# Side-chain changes in a minibinder against a phage gp6-like head-tail connector protein

A tyrosine in the C-terminal loop of the phage gp6-like head-tail connector protein from Oscillospiraceae offers a binder both an aromatic ring to cover and a hydroxyl to hydrogen-bond. The site around it includes neighbouring arginines, a terminal leucine and an adjoining helical surface.

The target sequence is: MDRTSELEKVYRQLPDITDDDKLIVNDLYDDCYNIALEKSNRKTGQETSALLAIIRGTTIAAYNKRGDEGMTGSTTGGQSFSYQDLEDQLTKRILGANLRVYRL

The starting minibinder, of 73 residues, is: SIALRLDDNMQQIERYLKQNPHSPDVAAVVEQMLAEAERTYRELSAEDRELYRKNFENFKRLVRAKLARLAAQ

Here is the predicted structure of the unmutated complex.
């Protein structure tokens, strides 16, 4: 997986993103990536294109939800999309796409 | 969430089989754990049951195939 290439794909879907907001996206992406590997029972290098698409899509959804809440400029806007919310969304998407590896 | 609990049910079955492949009770314990996973699956909405159906049916098939292989040893 090429992290820089994956992040560029995410940025292209977020018009008007600033350099500061890219830092937020990077953190969300890294969280989604690590959760997705865990929930799919895979290690670094075992990503598939379908799994990477789920990671990018979940990152975009999480970022857009934060933007909707923070447009008033509140620094205490709270986490509308907690780590648990990422875990729940990624679990649902990975199960629904049948991407978990079972080692039986 | 129910989806997270289903995922946890399946992970627990995988872990148990890995840790106890030669336990004389392995089939009985795993079938009980499968029954719990089935109860969790039935708590899902009709929409989510259809969404996860292939994954869950495949998992159950793989688990039972493993139990059959262990019984043949």
């Amino acid at each position: 997986m090429d992290r820089t290439s994956e992040l560029e794909k995410v940025y292209r879907q977020l018009p008007d993103i600033t350099d500061d907001d890219k830092l937020i996206v990077n953190d969300l992406y890294d969280d989604c990536y690590n959760i997705a590997l865990e929930k799919s029972n895979r290690k670094t290098g075992q990503e598939t294109s379908a799994l990477l698409a789920i990671i990018r899509g979940t990152t975009i959804a999480a970022y857009n939800k934060r933007g909707d809440e923070g447009m008033t400029g509140s620094t205490t806007g709270g986490q509308s999309f907690s780590y648990q919310d990422l875990e729940d969304q990624l679990t649902k998407r990975i199960l629904g796409a049948n991407l978990r590896v079972y080692r039986l | 969430s129910i989806a997270l609990r289903l995922d946890d049910n399946m992970q627990q079955i995988e872990r148990y089989l890995k840790q106890n492949p030669h336990s004389p009770d392995v089939a009985a314990v795993v079938e009980q754990m499968l029954a719990e996973a089935e109860r969790t699956y039935r708590e899902l909405s009709a929409e989510d049951r259809e969404l996860y159906r292939k994954n869950f049916e495949n998992f159950k098939r793989l688990v039972r195939a493993k139990l059959a292989r262990l019984a043949a040893q």

All structures here, and all verdicts on whether a change helps, harms or maintains binding, are computed rather than measured.

The binder meets the target through helices 1 and 3. Near its N-terminus, S1, A3, L4 and D7 contact the target's helical surface, while M10 and E14 reach the terminal loop. On helix 3, L51, Y52 and N55 lie around target L95 and G96, and F59, L62, V63 and K66 meet target Y102 or L104. Each variant carries one change and is compared with the parent, the best design up to that point.

## F59H

F59H, in helix 3, underperforms the parent in silico. Histidine still lies against target Y102, but binder M10 loses that tyrosine and binder E14 loses its hydrogen bond to the target R103 backbone. A smaller, more polar ring probably supports this hydrophobic cluster less well.

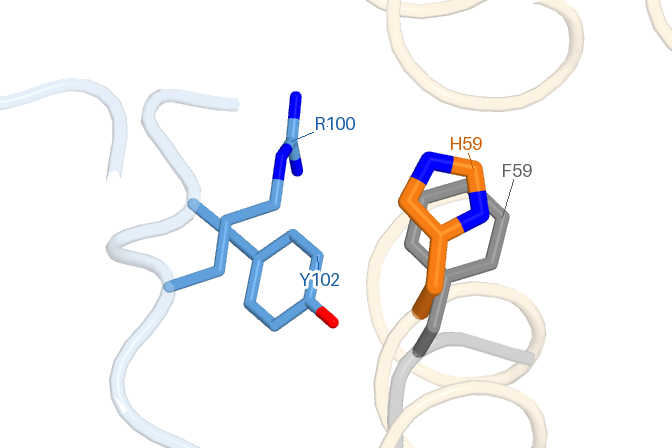
F59H beside target R100 and Y102, with the old side chain in gray, the new one in orange and target residues in blue. Each close-up shows one of several predicted models, with close polar atoms joined by dashes; a bond that most other predictions lack is treated as absent in the text.

## E14D

Predicted affinity decreases with E14D in helix 1. The parent's glutamate forms a salt bridge with target R100, hydrogen-bonds to the R103 backbone and touches L104. Aspartate, one methylene shorter, may not reach these partners, although the variant cannot be placed reliably enough to tell.

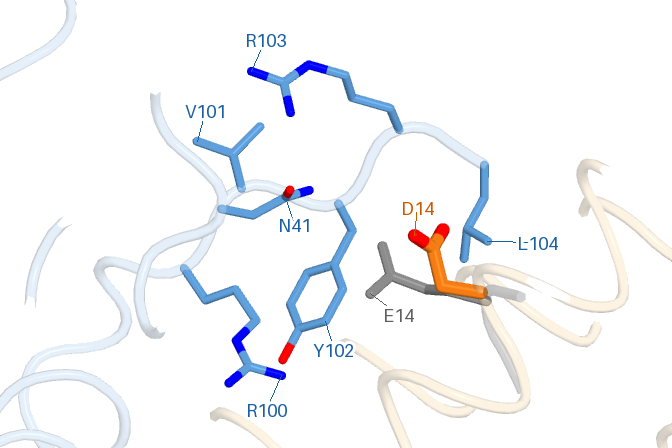
E14D with target N41 and the loop from R100 to L104.

## L4M

L4M, early in helix 1, outperforms the parent in silico and is carried forward. Methionine contacts the same target residues as leucine, E87, D88 and T91, while binder D7 gains a salt bridge to target R100. The flexible, unbranched chain may let the helix settle more favourably.

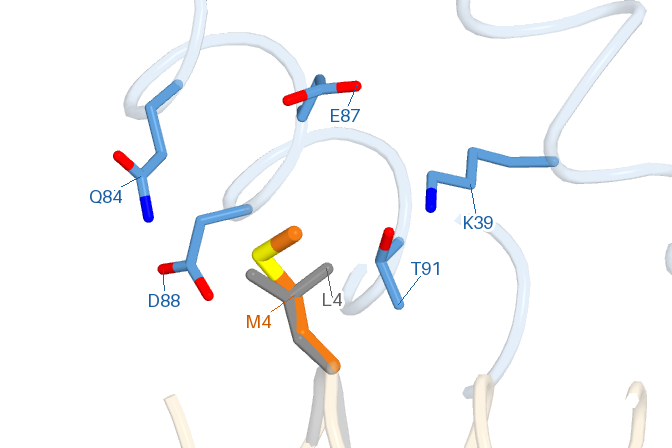
L4M among target K39, Q84, E87, D88 and T91.

## L62V

With L62V in helix 3, the design is less likely to bind, by the model. Leucine rests against target Y102, whereas the shorter valine touches L104 instead. Binder N55 gains a backbone hydrogen bond to Y102, but binder M10 loses the tyrosine and binder E14 its bond to target R103. Poorer coverage of the ring is a plausible cause.

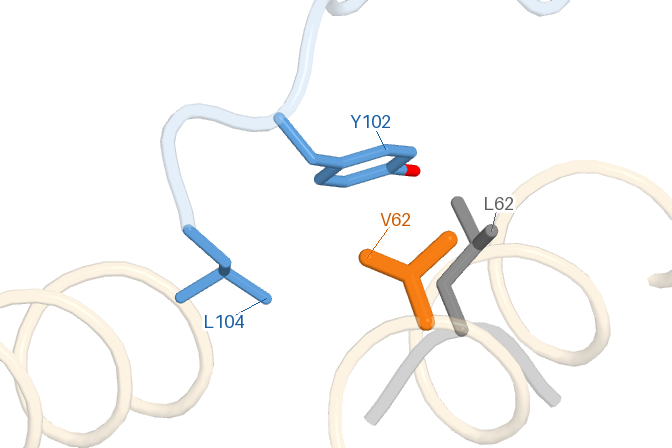
L62V beside target Y102 and L104.

## Y52K

Y52K, in helix 3, leaves predicted affinity about the same, and the parent stays. Tyrosine spans target K92, L95 and G96; lysine instead hydrogen-bonds to the L95 backbone and touches N98. The binder shifts, losing contacts at S1, A3 and M4, while its D7 gains contacts with target L95 and Y102. These gains and losses may roughly cancel.

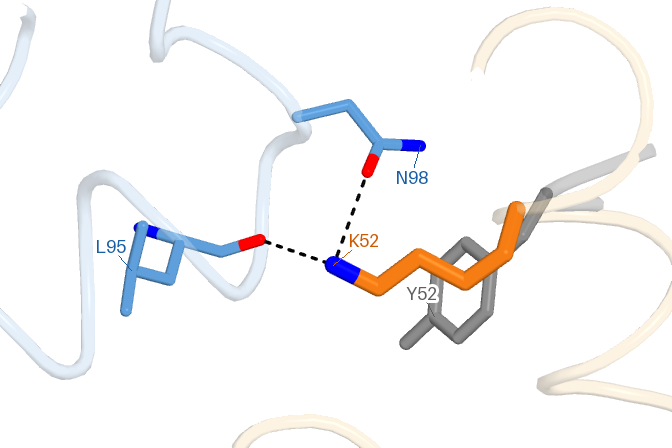
Y52K near target L95 and N98, with the old binder superimposed on the new pose.

## F59D

Predicted affinity decreases sharply with F59D. The phenylalanine that lies against target Y102 is gone, and the model finds no dependable arrangement for the complex. Taken with the milder loss for histidine, this suggests that the position prefers a nonpolar ring and tolerates a small, charged group especially poorly.

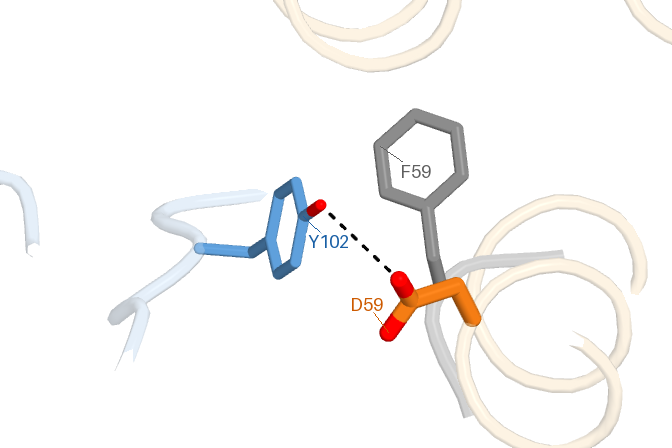
F59D beside target Y102.

## N55V

N55V, in helix 3, performs on a par with the parent in silico and is not kept. Valine gives up asparagine's hydrogen bonds to target Y102 and the L95 backbone, but sits against L95 and N98. Binder M10 also gains contact with L95, so nonpolar packing may compensate for the missing bonds.

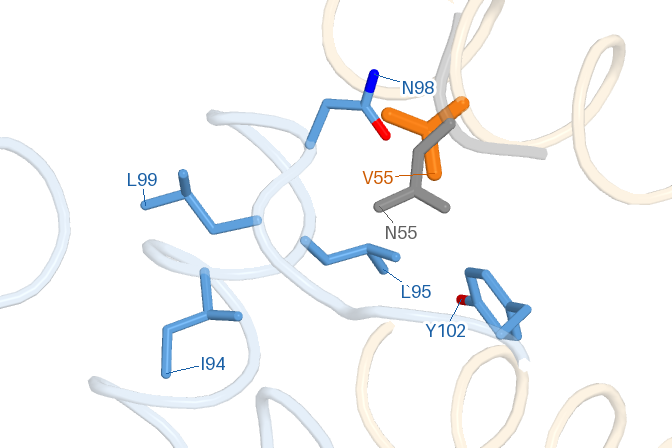
N55V among target I94, L95, N98, L99 and Y102.

## A3F

The helix 1 change A3F underperforms in silico. Alanine touches target K92, and phenylalanine extends this to T91. Binder D48 gains a salt bridge to K92, while binder D7 loses its bridge to target R100. The bulky ring may disturb the seating of helix 1, though these mixed contacts do not settle the cause.

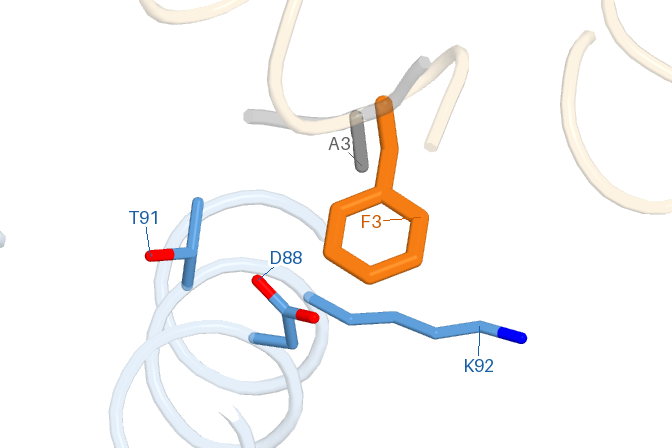
A3F beside target D88, T91 and K92.

## Y52R

Y52R makes the design far less likely to bind, by the model. Like lysine, arginine trades tyrosine's contacts for a hydrogen bond to the target L95 backbone and contact with N98, and binder S1, A3 and M4 again lose interactions. The gains at binder D7 seen with lysine are absent, which may explain why two positive residues fare so differently.

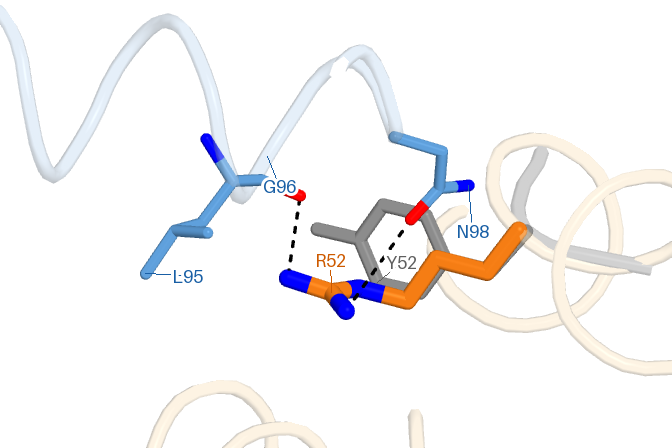
Y52R near target L95, G96 and N98, with the old binder overlaid on the new pose.

## E14D in the M4 background

E14D, now made in the parent carrying M4, again underperforms in silico. Aspartate touches target L104 but lacks glutamate's salt bridge to R100, its hydrogen bond to the R103 backbone and its contact with Y102. Negative charge alone appears insufficient without the reach to deliver it.

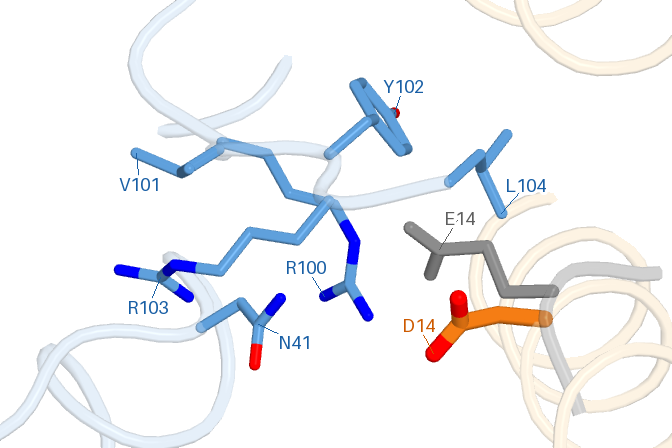
E14D in the M4 background, with target N41 and R100 through L104.

## E14R

A large decrease in predicted affinity follows E14R. Arginine keeps contact with target Y102 and L104 and finds a hydrogen bond to N41, but forfeits the links to R100 and R103. Placing a positive charge near these target arginines probably adds repulsion to the loss of the salt bridge.

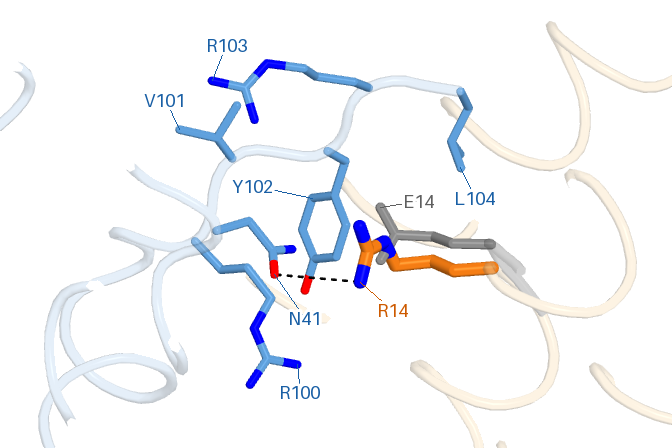
E14R among target N41, R100, Y102, R103 and L104.

## M4D

By the model, M4D is less likely to bind than the parent. Methionine's packing against target E87, D88 and T91 gives way to a carboxylate close to D88, and binder S1 and A3 lose their contacts with target D88 and K92. Repulsion between like charges probably loosens this end of the helix.

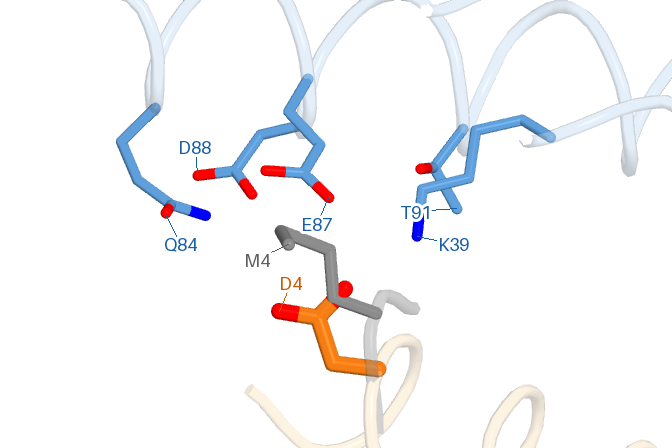
M4D with target K39, Q84, E87, D88 and T91.

## E14Q

E14Q decreases predicted affinity. Glutamine has about the same length as glutamate and still lies against target Y102 and L104, yet makes neither the R100 salt bridge nor the R103 backbone hydrogen bond. Together, the variants at this position suggest that both length and negative charge matter.

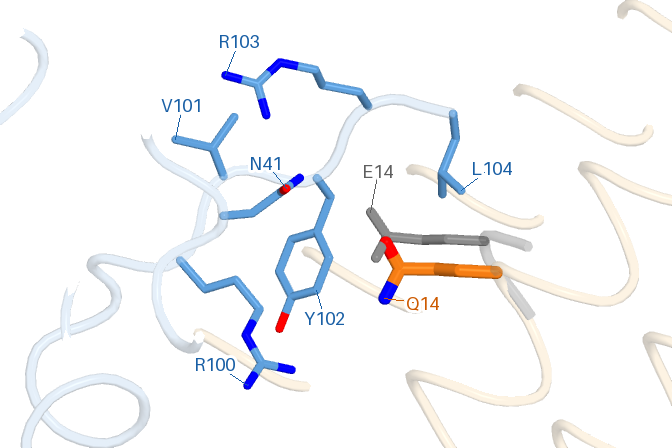
E14Q beside target N41 and the R100 to L104 loop.

## Q11Y

Predicted affinity is essentially unchanged by Q11Y in helix 1, so the parent keeps glutamine. Q11 only grazes target K39 and R100, and tyrosine similarly brushes R100. Other contacts along the target loop rearrange without evident net benefit, consistent with a position at the rim of the interface.

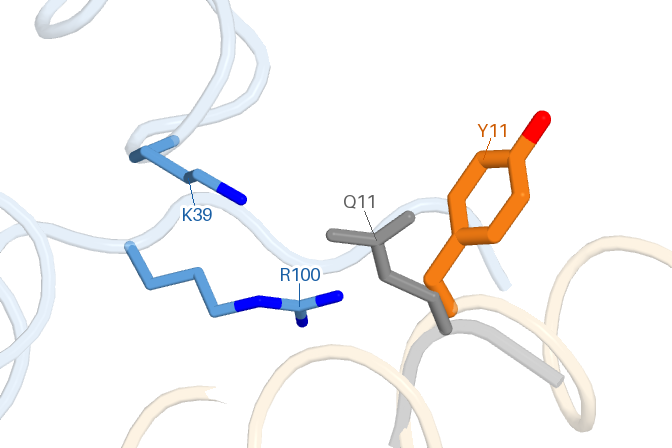
Q11Y near target K39 and R100.

## L51E

L51E, in helix 3, increases predicted affinity and joins M4 in the parent. Glutamate touches target G96 just as leucine does, while target R100 exchanges its salt bridge with binder D7 for contact with binder Q11. These contacts do not explain the gain. An acid may suit the generally basic end of the target, but E51 forms no modelled salt bridge.

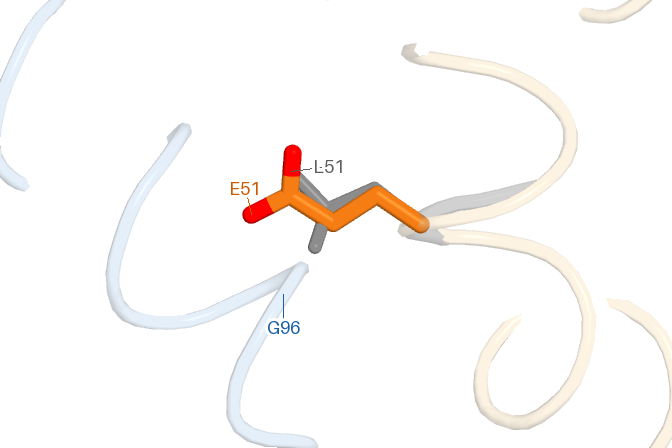
L51E beside target G96.

## N55D

N55D underperforms the new parent in silico by a wide margin. Aspartate retains contact with target N98 and the hydrogen bond to Y102, and replaces the bond to the L95 backbone with backbone hydrogen bonds to N98 and Y102. Because valine also loses the L95 bond without penalty, the likelier cost is removing water from a charged group at the interface.

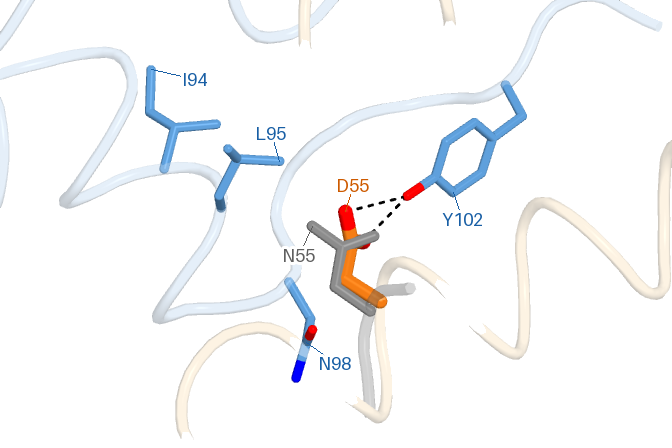
N55D among target I94, L95, N98 and Y102.

## L17F

With L17F in helix 1, the design is more likely to bind, by the model, and the change is kept. Leucine scarcely reaches target L104, whereas the larger phenylalanine rests against it, probably improving hydrophobic coverage of the terminal residue. Meanwhile, binder N55 exchanges its hydrogen bond to the target L95 backbone for packing with that residue.

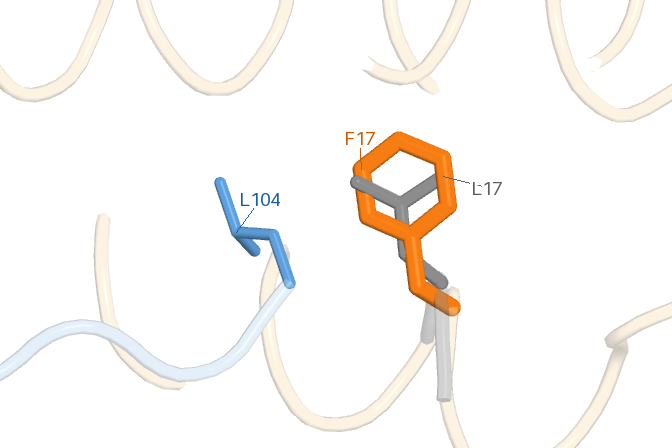
L17F beside target L104.

## V63K

V63K, in helix 3, greatly decreases predicted affinity. Valine contacts target L104 in the parent, but the position of the lysine variant on the target is too uncertain to interpret. A long, charged side chain presumably fits poorly among the nonpolar groups around that leucine.

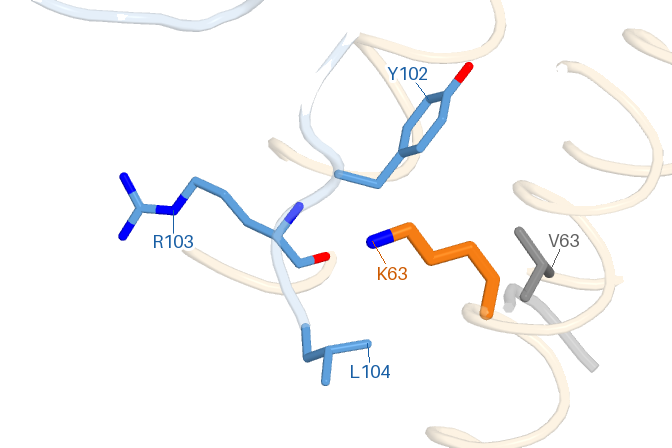
V63K near target Y102, R103 and L104.

## The design combining L4M, L17F and L51E

The best design carries L4M, L17F and L51E. It far outperforms the starting design in silico, and its interface is predicted with confidence.

Its sequence is: SIAMRLDDNMQQIERYFKQNPHSPDVAAVVEQMLAEAERTYRELSAEDREEYRKNFENFKRLVRAKLARLAAQ

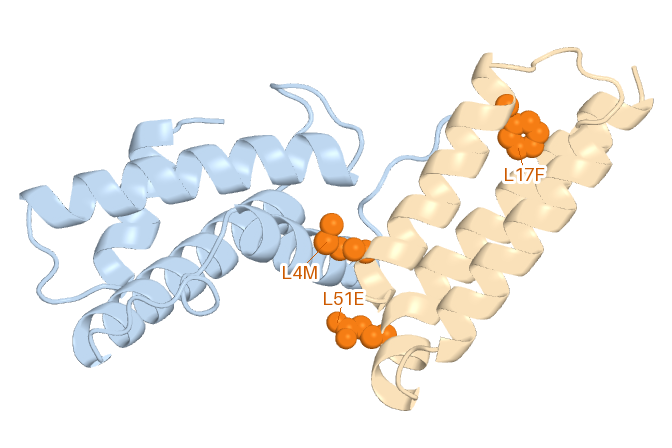
The whole final complex, with the target in pale blue, the binder in pale orange and the changed side chains M4, F17 and E51 as orange spheres.

## What the target wants from a binder

The predictions favour nonpolar coverage of the target's terminal loop. Binder M10, F59 and L62 surround target Y102, while binder F17, V63 and K66 meet target L104. Phenylalanine is preferred at positions 17 and 59, and leucine over valine at 62. Introducing aspartate at 59 or lysine at 63 carries a large predicted cost.

Beside this cluster, the model favours glutamate at binder position 14, where it reaches both target R100 and the R103 backbone. Shortening or neutralizing it lowers predicted affinity, and reversing its charge lowers it much further.

Against the target's helical surface, the predictions favour a small residue at binder position 3 and methionine at 4, with D7 paired to target K39. An acid at position 4, close to target D88, is best avoided. On binder helix 3, glutamate is preferred to leucine at 51, tyrosine or lysine to arginine at 52, and neutral asparagine or valine to aspartate at 55. The modelled value of a negative charge therefore depends on its placement: it is favoured at 14 and 51, and disfavoured at 4, 55 and 59.